Mutating a nanobody against TnpV

The target was the TnpV protein of Enterococcus casseliflavus: MKKQSEENMKEKNLSSDLFNDQVLTEYGIMAAEYLQANNPMTFEMKLMQGELMDYLLKKEAWAIEMEIETFKKLKKEVKEPTTINILESEQHNKNLLSQAKEITQEILLNSLPTRPMNLNQDPFST

The starting nanobody, numbered sequentially along its chain, was: QVQLQESGGGLVQPGGSLRLSCAASGRSISGDKMSWFRQAPGKEREFVAVAIGPNQIQFYADSVQGRFTVSRDDAKNTVYLQMNSLKPEDTAVYYCAINDDSRSSPLFQYWGQGTQVTVSS

A model of the two together, with the target as the first chain:
Amino acid sequence: MKKQSEENMKEKNLSSDLFNDQVLTEYGIMAAEYLQANNPMTFEMKLMQGELMDYLLKKEAWAIEMEIETFKKLKKEVKEPTTINILESEQHNKNLLSQAKEITQEILLNSLPTRPMNLNQDPFST
Amino acid sequence: QVQLQESGGGLVQPGGSLRLSCAASGRSISGDKMSWFRQAPGKEREFVAVAIGPNQIQFYADSVQGRFTVSRDDAKNTVYLQMNSLKPEDTAVYYCAINDDSRSSPLFQYWGQGTQVTVSS
């Protein structure tokens, strides 16, 4: 196990030194990991061209905006039960936020430049 | 397993309207998340609209809000995208997709092959 140093040095250098005032958060990290796993050539090309971090920051900003707007719509359209206490109200809002995050994650990941969509049909479903 | 087939694309003048259809076969899709995406030449796929859950809560990209409407006909197992007030920037191949929640995956597992929409003056 002692040899995670390459990933640790890469993560430390990229997040702290190159982007001191702009650090990726959950959506940006998620996009990076998914793109690297599912289209490593595009990931490496963007990295070598010095475009990767700017690209991920734009995707993250878009995803954060989408989550906020989705949560607002869910709160407007999903009726809260009329007789609930503070704990039930907090759980209701937590459930709606979780739904907004799930929707945002799905759309974010499906918007990345991965393999052609027609090849995503599932002839070999697990 | 689900097969999706889009139709209804074509050439239309700016300000015109089109209705896209996404016919599903294999099983009922009434419980799935349904989404429309589009992709213009040289651009990445762009989210257009999503319909969520049994209450059909709908969310749209800002660029199409107020102009596009998602609807469903459960008897035909078909989802529609009504596109009004079309603009040249709406030119793209439009894809429908579904997420089968039973797979516990953040991906839309089933996609159609797409239908071309061209808005040209």
């Amino acid at each position: 196990m002692k040899k995670q140093s390459e990933e640790n040095m890469k993560e430390k250098n990229l997040s702290s030194d190159l982007f001191n005032d702009q650090v990726l958060t959950e959506y940006g990290i998620m996009a990076a990991e998914y793109l690297q796993a599912n289209n490593p050539m595009t990931f490496e090309m963007k990295l070598m061209q010095g475009e990767l971090m700017d690209y991920l920051l734009k995707k993250e900003a878009w995803a954060i905006e989408m989550e906020i707007e989705t949560f607002k719509k869910l709160k407007k359209e999903v009726k809260e039960p009329t007789t609930i206490n503070i704990l039930e109200s907090e759980q209701h809002n937590k459930n709606l936020l979780s739904q907004a995050k799930e929707i945002t994650q799905e759309i974010l990941l499906n918007s990345l430049p991965t393999r052609p969509m027609n090849l995503n049909q599932d002839p070999f479903s697990t | 397993q689900v097969q999706l087939q889009e139709s209804g694309g074509g050439l239309v003048q700016p300000g015109g309207s089109l209705r896209l259809s996404c016919a599903a076969s294999g099983r009922s899709i009434s419980g799935d998340k349904m989404s429309w995406f589009r992709q213009a030449p040289g651009k990445e796929r762009e989210f257009v609209a999503v319909a969520i859950g049994p209450n059909q809560i709908q969310f749209y990209a800002d660029s199409v809000q107020g102009r596009f409407t998602v609807s469903r006909d459960d008897a035909k197992n078909t989802v529609y995208l009504q596109m009004n007030s079309l603009k040249p920037e709406d030119t793209a191949v439009y894809y429908c997709a579904i997420n089968d929640d039973s797979r516990s995956s953040p991906l839309f597992q089933y996609w159609g092959q797409g239908t071309q929409v061209t808005v040209s003056s």

All structures and changes in binding were computed, and none was checked by experiment.

Step 1 made K33→L in CDR1 and R103→K in CDR3 of the starting design, the first template, and predicted binding was about unchanged. K33 had formed salt bridges with target E102 and E106, whereas leucine lay against target I103, perhaps trading charge pairing for hydrophobic contact. Neither residue at binder position 103 engaged the target. The template stayed.

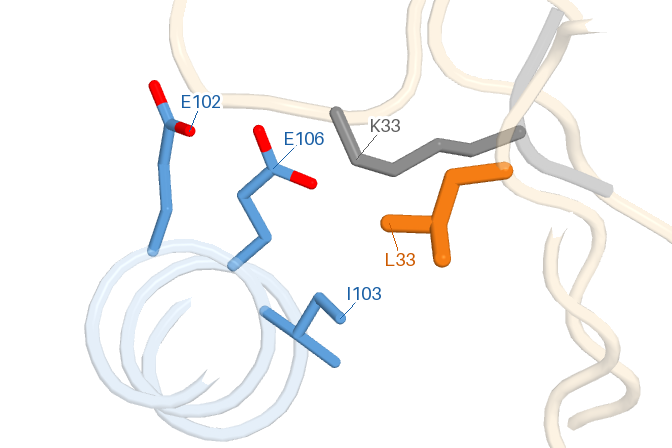
K33→L beside target E102, I103 and E106, with the old side chain gray, the new one orange and target residues blue. Throughout, dashed lines are the polar contacts of just the one model drawn; some don't hold up in repeat predictions, and the text doesn't count them.

Step 2 combined V50→A in CDR2 with P106→G and L107→M in CDR3, and the predicted effect was negative. Glycine lost the proline's packing against target Q105 and L109, methionine met target L109 instead of Y34, and alanine gave up a marginal contact with target I107. Poorer CDR3 packing was a plausible cause, and the mutations were dropped.

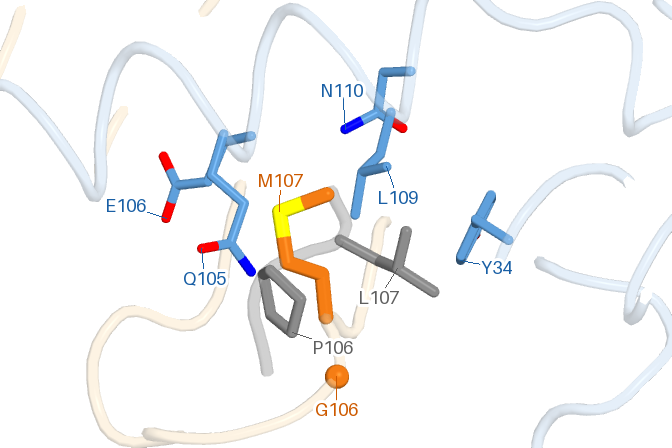
L107→M and P106→G near target Y34, Q105 and L109.

In step 3, N55→L, Q56→G and Q58→P in CDR2, with R103→G, were predicted to be tolerated without gain. Proline kept the backbone hydrogen bond to target K73 and added packing there, while binder I57 lost touch with target L74. The other mutated positions made no lasting contact. The template was unchanged.

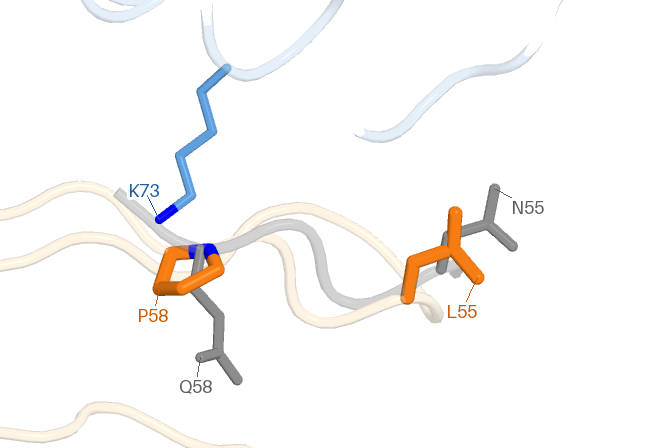
Q58→P and N55→L with target K73.

Step 4, R103→W with F108→S in CDR3, was predicted to bind more weakly and was discarded. The phenyl ring had rested on target E106 and N110. Serine hydrogen-bonded to N110 and tryptophan reached target E102, but these contacts apparently did not make up for the ring.

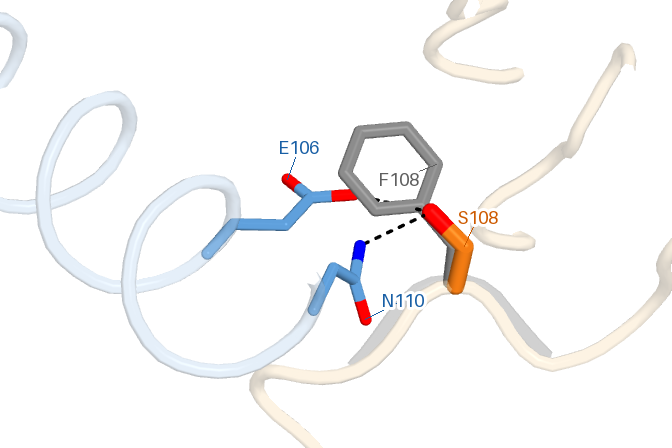
F108→S beside target E106 and N110.

Step 5 introduced K33→M, I57→K in CDR2 and R103→Y, a set predicted to be damaging. Methionine met target I103 in place of the lysine's salt bridges, K57 left target L74 to pair with E65, and tyrosine hydrogen-bonded to target K73. The nanobody docked differently, which obscured each mutation's role. None was kept.

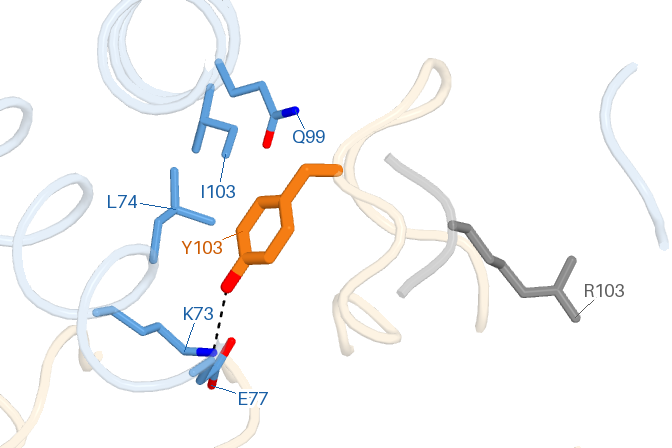
R103→Y near target K73, L74 and I103, with the old binder overlaid on the new pose.

For step 6, R103→Y with L107→H, the predicted effect was negative and the template stayed. Tyrosine found no partner this time, and histidine lay against target Y34 as leucine had. A more polar side chain may suit that aromatic neighbor less well, but the contacts did not explain the loss.

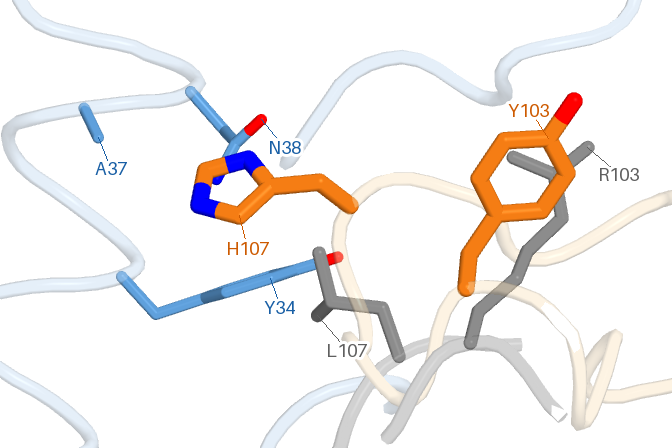
L107→H and R103→Y with target Y34, A37 and N38, the old binder superimposed on the new pose.

Step 7 made K33→G, I52→L in CDR2 and R103→H, giving a design predicted to bind more weakly. Leucine still touched target I103, adding E106, and histidine made no stable contact. Glycine lost the salt bridges and, unlike L33 in step 1, offered nothing in return, which may have contributed. The set was dropped.

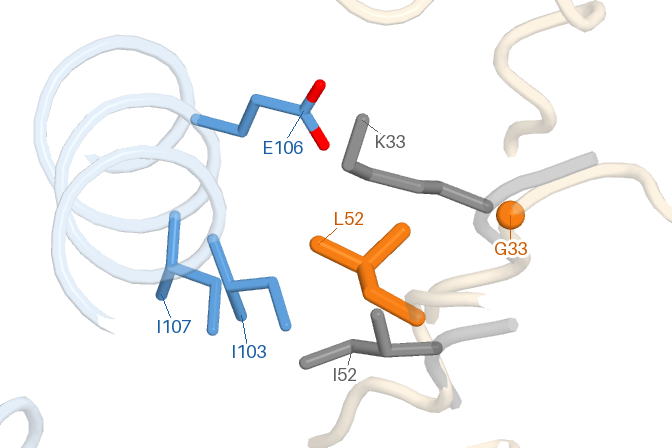
I52→L and K33→G near target I103, E106 and I107, with the old binder placed on the new pose.

Step 8 brought N55→E and Q58→A in CDR2 and S104→K in CDR3, and was predicted to be advantageous. Alanine retained the hydrogen bond to target K73, which used only the binder's backbone, and positions 55 and 104 remained without partners. The benefit may have been indirect, since binder K33, R45 and V50 gained packing against target I103, P116 and I107, respectively. This design became the template.

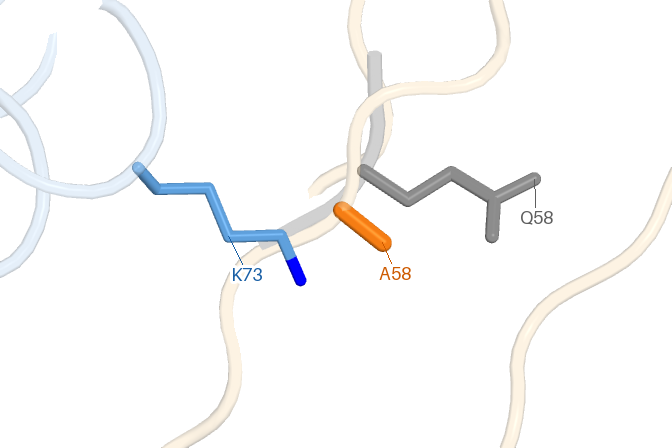
Q58→A beside target K73.

In step 9, the CDR3 mutations S105→T and Y110→F left predicted binding much the same. Threonine lost a glancing contact with target E106, and phenylalanine touched target N120 where tyrosine had also reached L119. Those lost contacts seemed to matter little, and the template was retained.

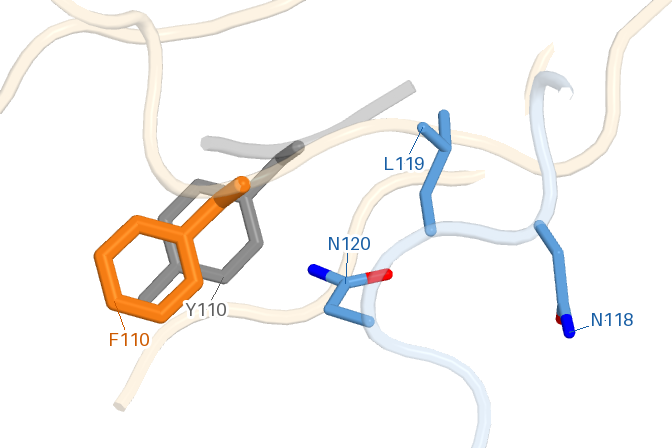
Y110→F near target N118, L119 and N120.

With N99→K and D101→A in CDR3, the step 10 design was predicted to bind more tightly. N99 had hydrogen-bonded to target E106, and the longer, positively charged lysine both packed against it and formed a salt bridge. Binder position 101 made no direct contact, though removing its negative charge may have helped near this acidic helix. The two effects were not separated, and both mutations entered the template.

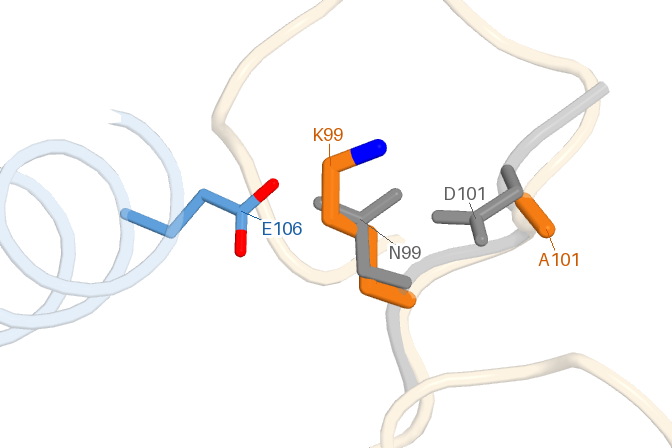
N99→K and D101→A with target E106.

Step 11 combined K33→Y, F59→L in CDR2, L107→G and Y110→F, and the predicted effect was strongly negative. Y33 replaced the salt bridges with a hydrogen bond and packing at target E102. F59 had spanned target T70, K73, L74 and I103, but leucine lost the latter two while gaining M66. Glycine gave up packing against target Y34 and M117. These losses probably added up, and the template stayed.

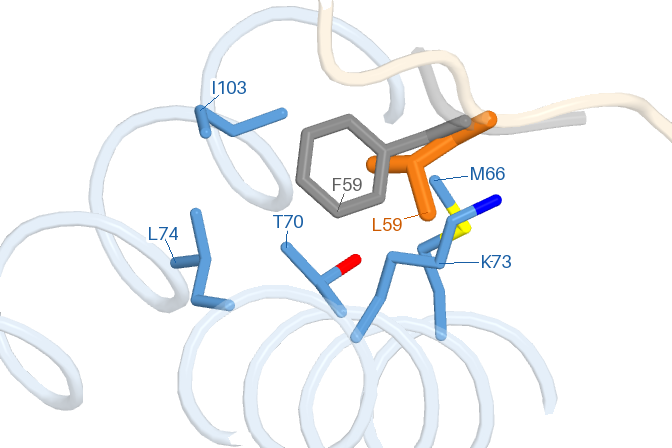
F59→L among target M66, T70, K73, L74 and I103.

Step 12 made S35→P in CDR1 with P106→S, L107→I and F108→E, and was predicted to bind far more weakly. Isoleucine still reached target Y34, but serine lost the proline's contacts. Glutamate left the ring's site on target E106, I107 and N110, possibly repelled by E106, and binder K99 lost its salt bridge. P35 lost a faint contact with target I107 and may also have strained the nanobody's fold. Nothing was carried forward.

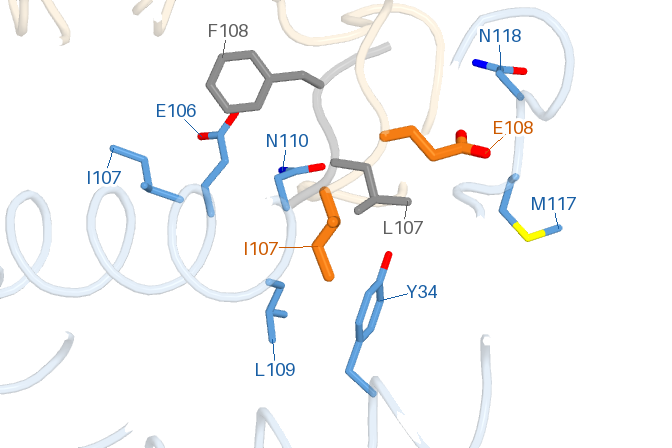
L107→I and F108→E near target Y34, E106, N110 and M117.

In step 13, L107→F and F108→N were predicted to be tolerated, leaving the template in place. Phenylalanine lay against target Y34 and L109, while asparagine kept both packing and a backbone hydrogen bond at target N110. A ring at binder position 108 thus seemed dispensable in this pairing. Binder K99 also lost its salt bridge, with no clear net cost.

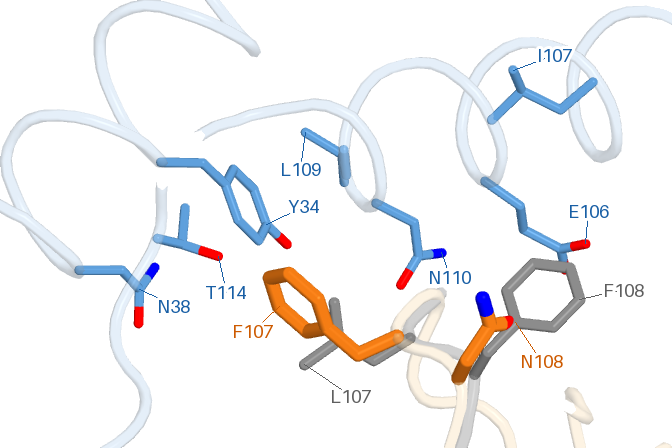
F108→N and L107→F near target Y34, L109 and N110.

Step 14 tested I57→V, F59→N, F108→G and Y110→R, which together were predicted to be damaging. Valine stayed against target E77, and arginine found no partner. Asparagine replaced broad aromatic packing with hydrogen bonds to target T70 and K73, and glycine lost hold of target N110. The nanobody shifted and its K33 salt bridges broke, perhaps because both rings had helped seat it. The set was discarded.

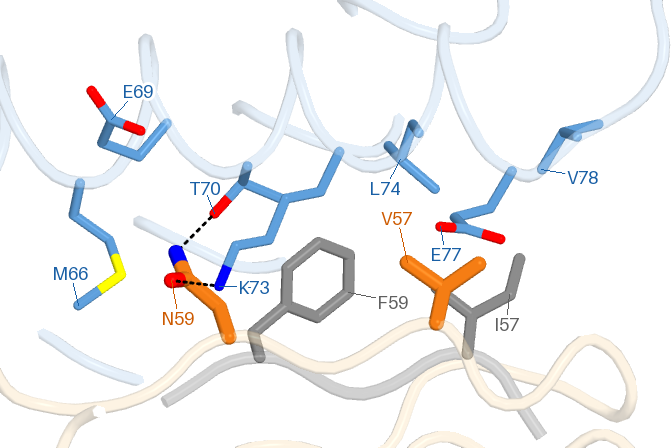
F59→N and I57→V near target T70, K73, L74 and E77.

Step 15 made I52→V, P54→I and A58→P in CDR2, with a roughly neutral predicted effect. The smaller valine still reached target I103, proline preserved the backbone bond to target K73, and position 54 stayed off the interface. The template did not change.

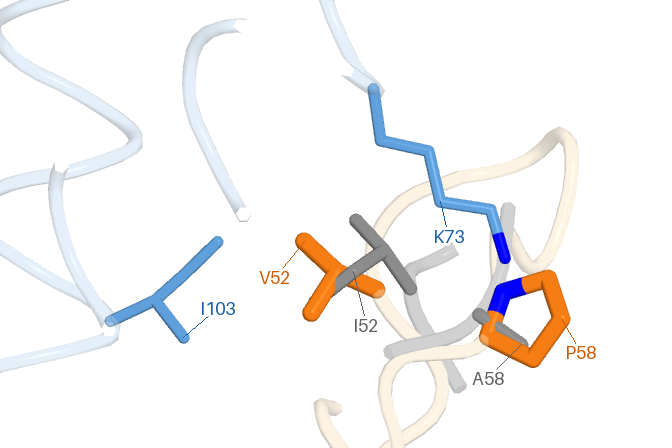
I52→V and A58→P with target K73 and I103.

Step 16 joined S30→R and M34→S in CDR1 to I52→V and R103→S, and was predicted to bind more tightly. Valine touched target I103 just as isoleucine had, and the other positions had no persistent contact before or after. The contacts did not account for the gain. All four mutations entered the template.

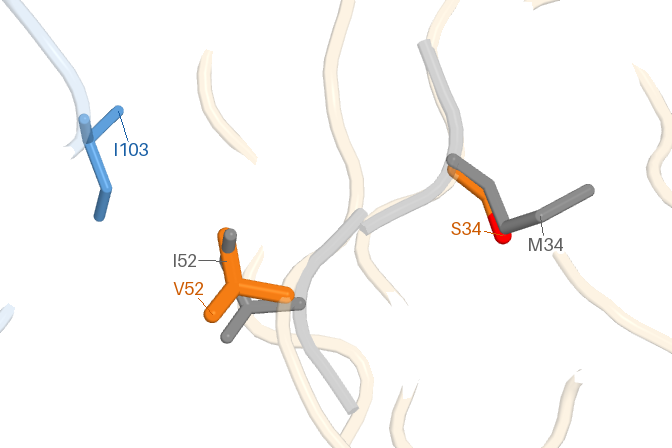
I52→V and M34→S with target I103.

In step 17, P106→R, L107→I and F108→Y made little difference to predicted binding. Arginine kept the packing against target Q105 and the backbone bond to N110, exchanging target L109 for M30. Isoleucine still met target Y34, and tyrosine held target N110 as phenylalanine had. The main contacts survived, and the template stayed.

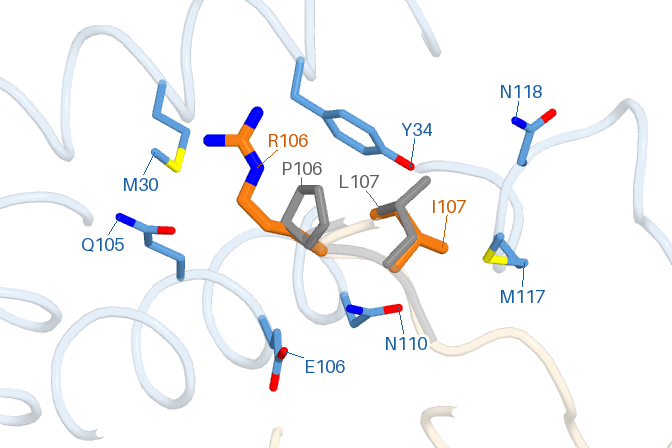
P106→R and L107→I near target M30, Y34, Q105 and N110.

The best design came from step 16 and was predicted to bind far more tightly than the start, with a confidently modelled interface. It carried S30→R, M34→S, I52→V, N55→E, Q58→A, N99→K, D101→A, R103→S and S104→K.

Its sequence was: QVQLQESGGGLVQPGGSLRLSCAASGRSIRGDKSSWFRQAPGKEREFVAVAVGPEQIAFYADSVQGRFTVSRDDAKNTVYLQMNSLKPEDTAVYYCAIKDASSKSPLFQYWGQGTQVTVSS

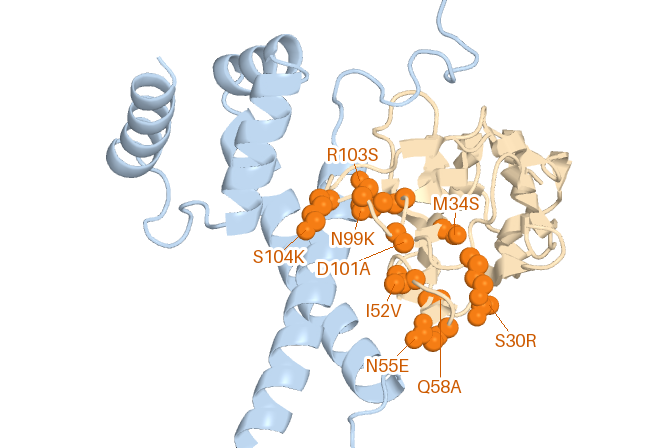
The final complex, with the target pale blue, the binder pale orange and side chains that differ from the start as orange spheres.

Overall, the predictions favored a binder that covered the target helix from E102 to N110 with positive charge and close packing. In the best design, binder K33 paired with target E102 and E106, and K99 with E106, although leucine at 33 was tolerated. Binder position 106 did best with proline or arginine against target Q105, 107 with a hydrophobic side chain against target Y34, and 108 with phenylalanine, tyrosine or asparagine against target N110.

In CDR2, the predictions favored phenylalanine at 59 across target T70, K73, L74 and I103, and isoleucine or valine at 52. Position 58 bonded through its backbone and accepted several side chains. The binder's framework residues F37, E44, R45, F47 and W111 also lined the interface but were never varied. The changes to avoid, all judged in combination with others, were glycine at 33 or 106–108, serine at 106 or 108, histidine at 107, glutamate at 108, and loss of the ring at 59.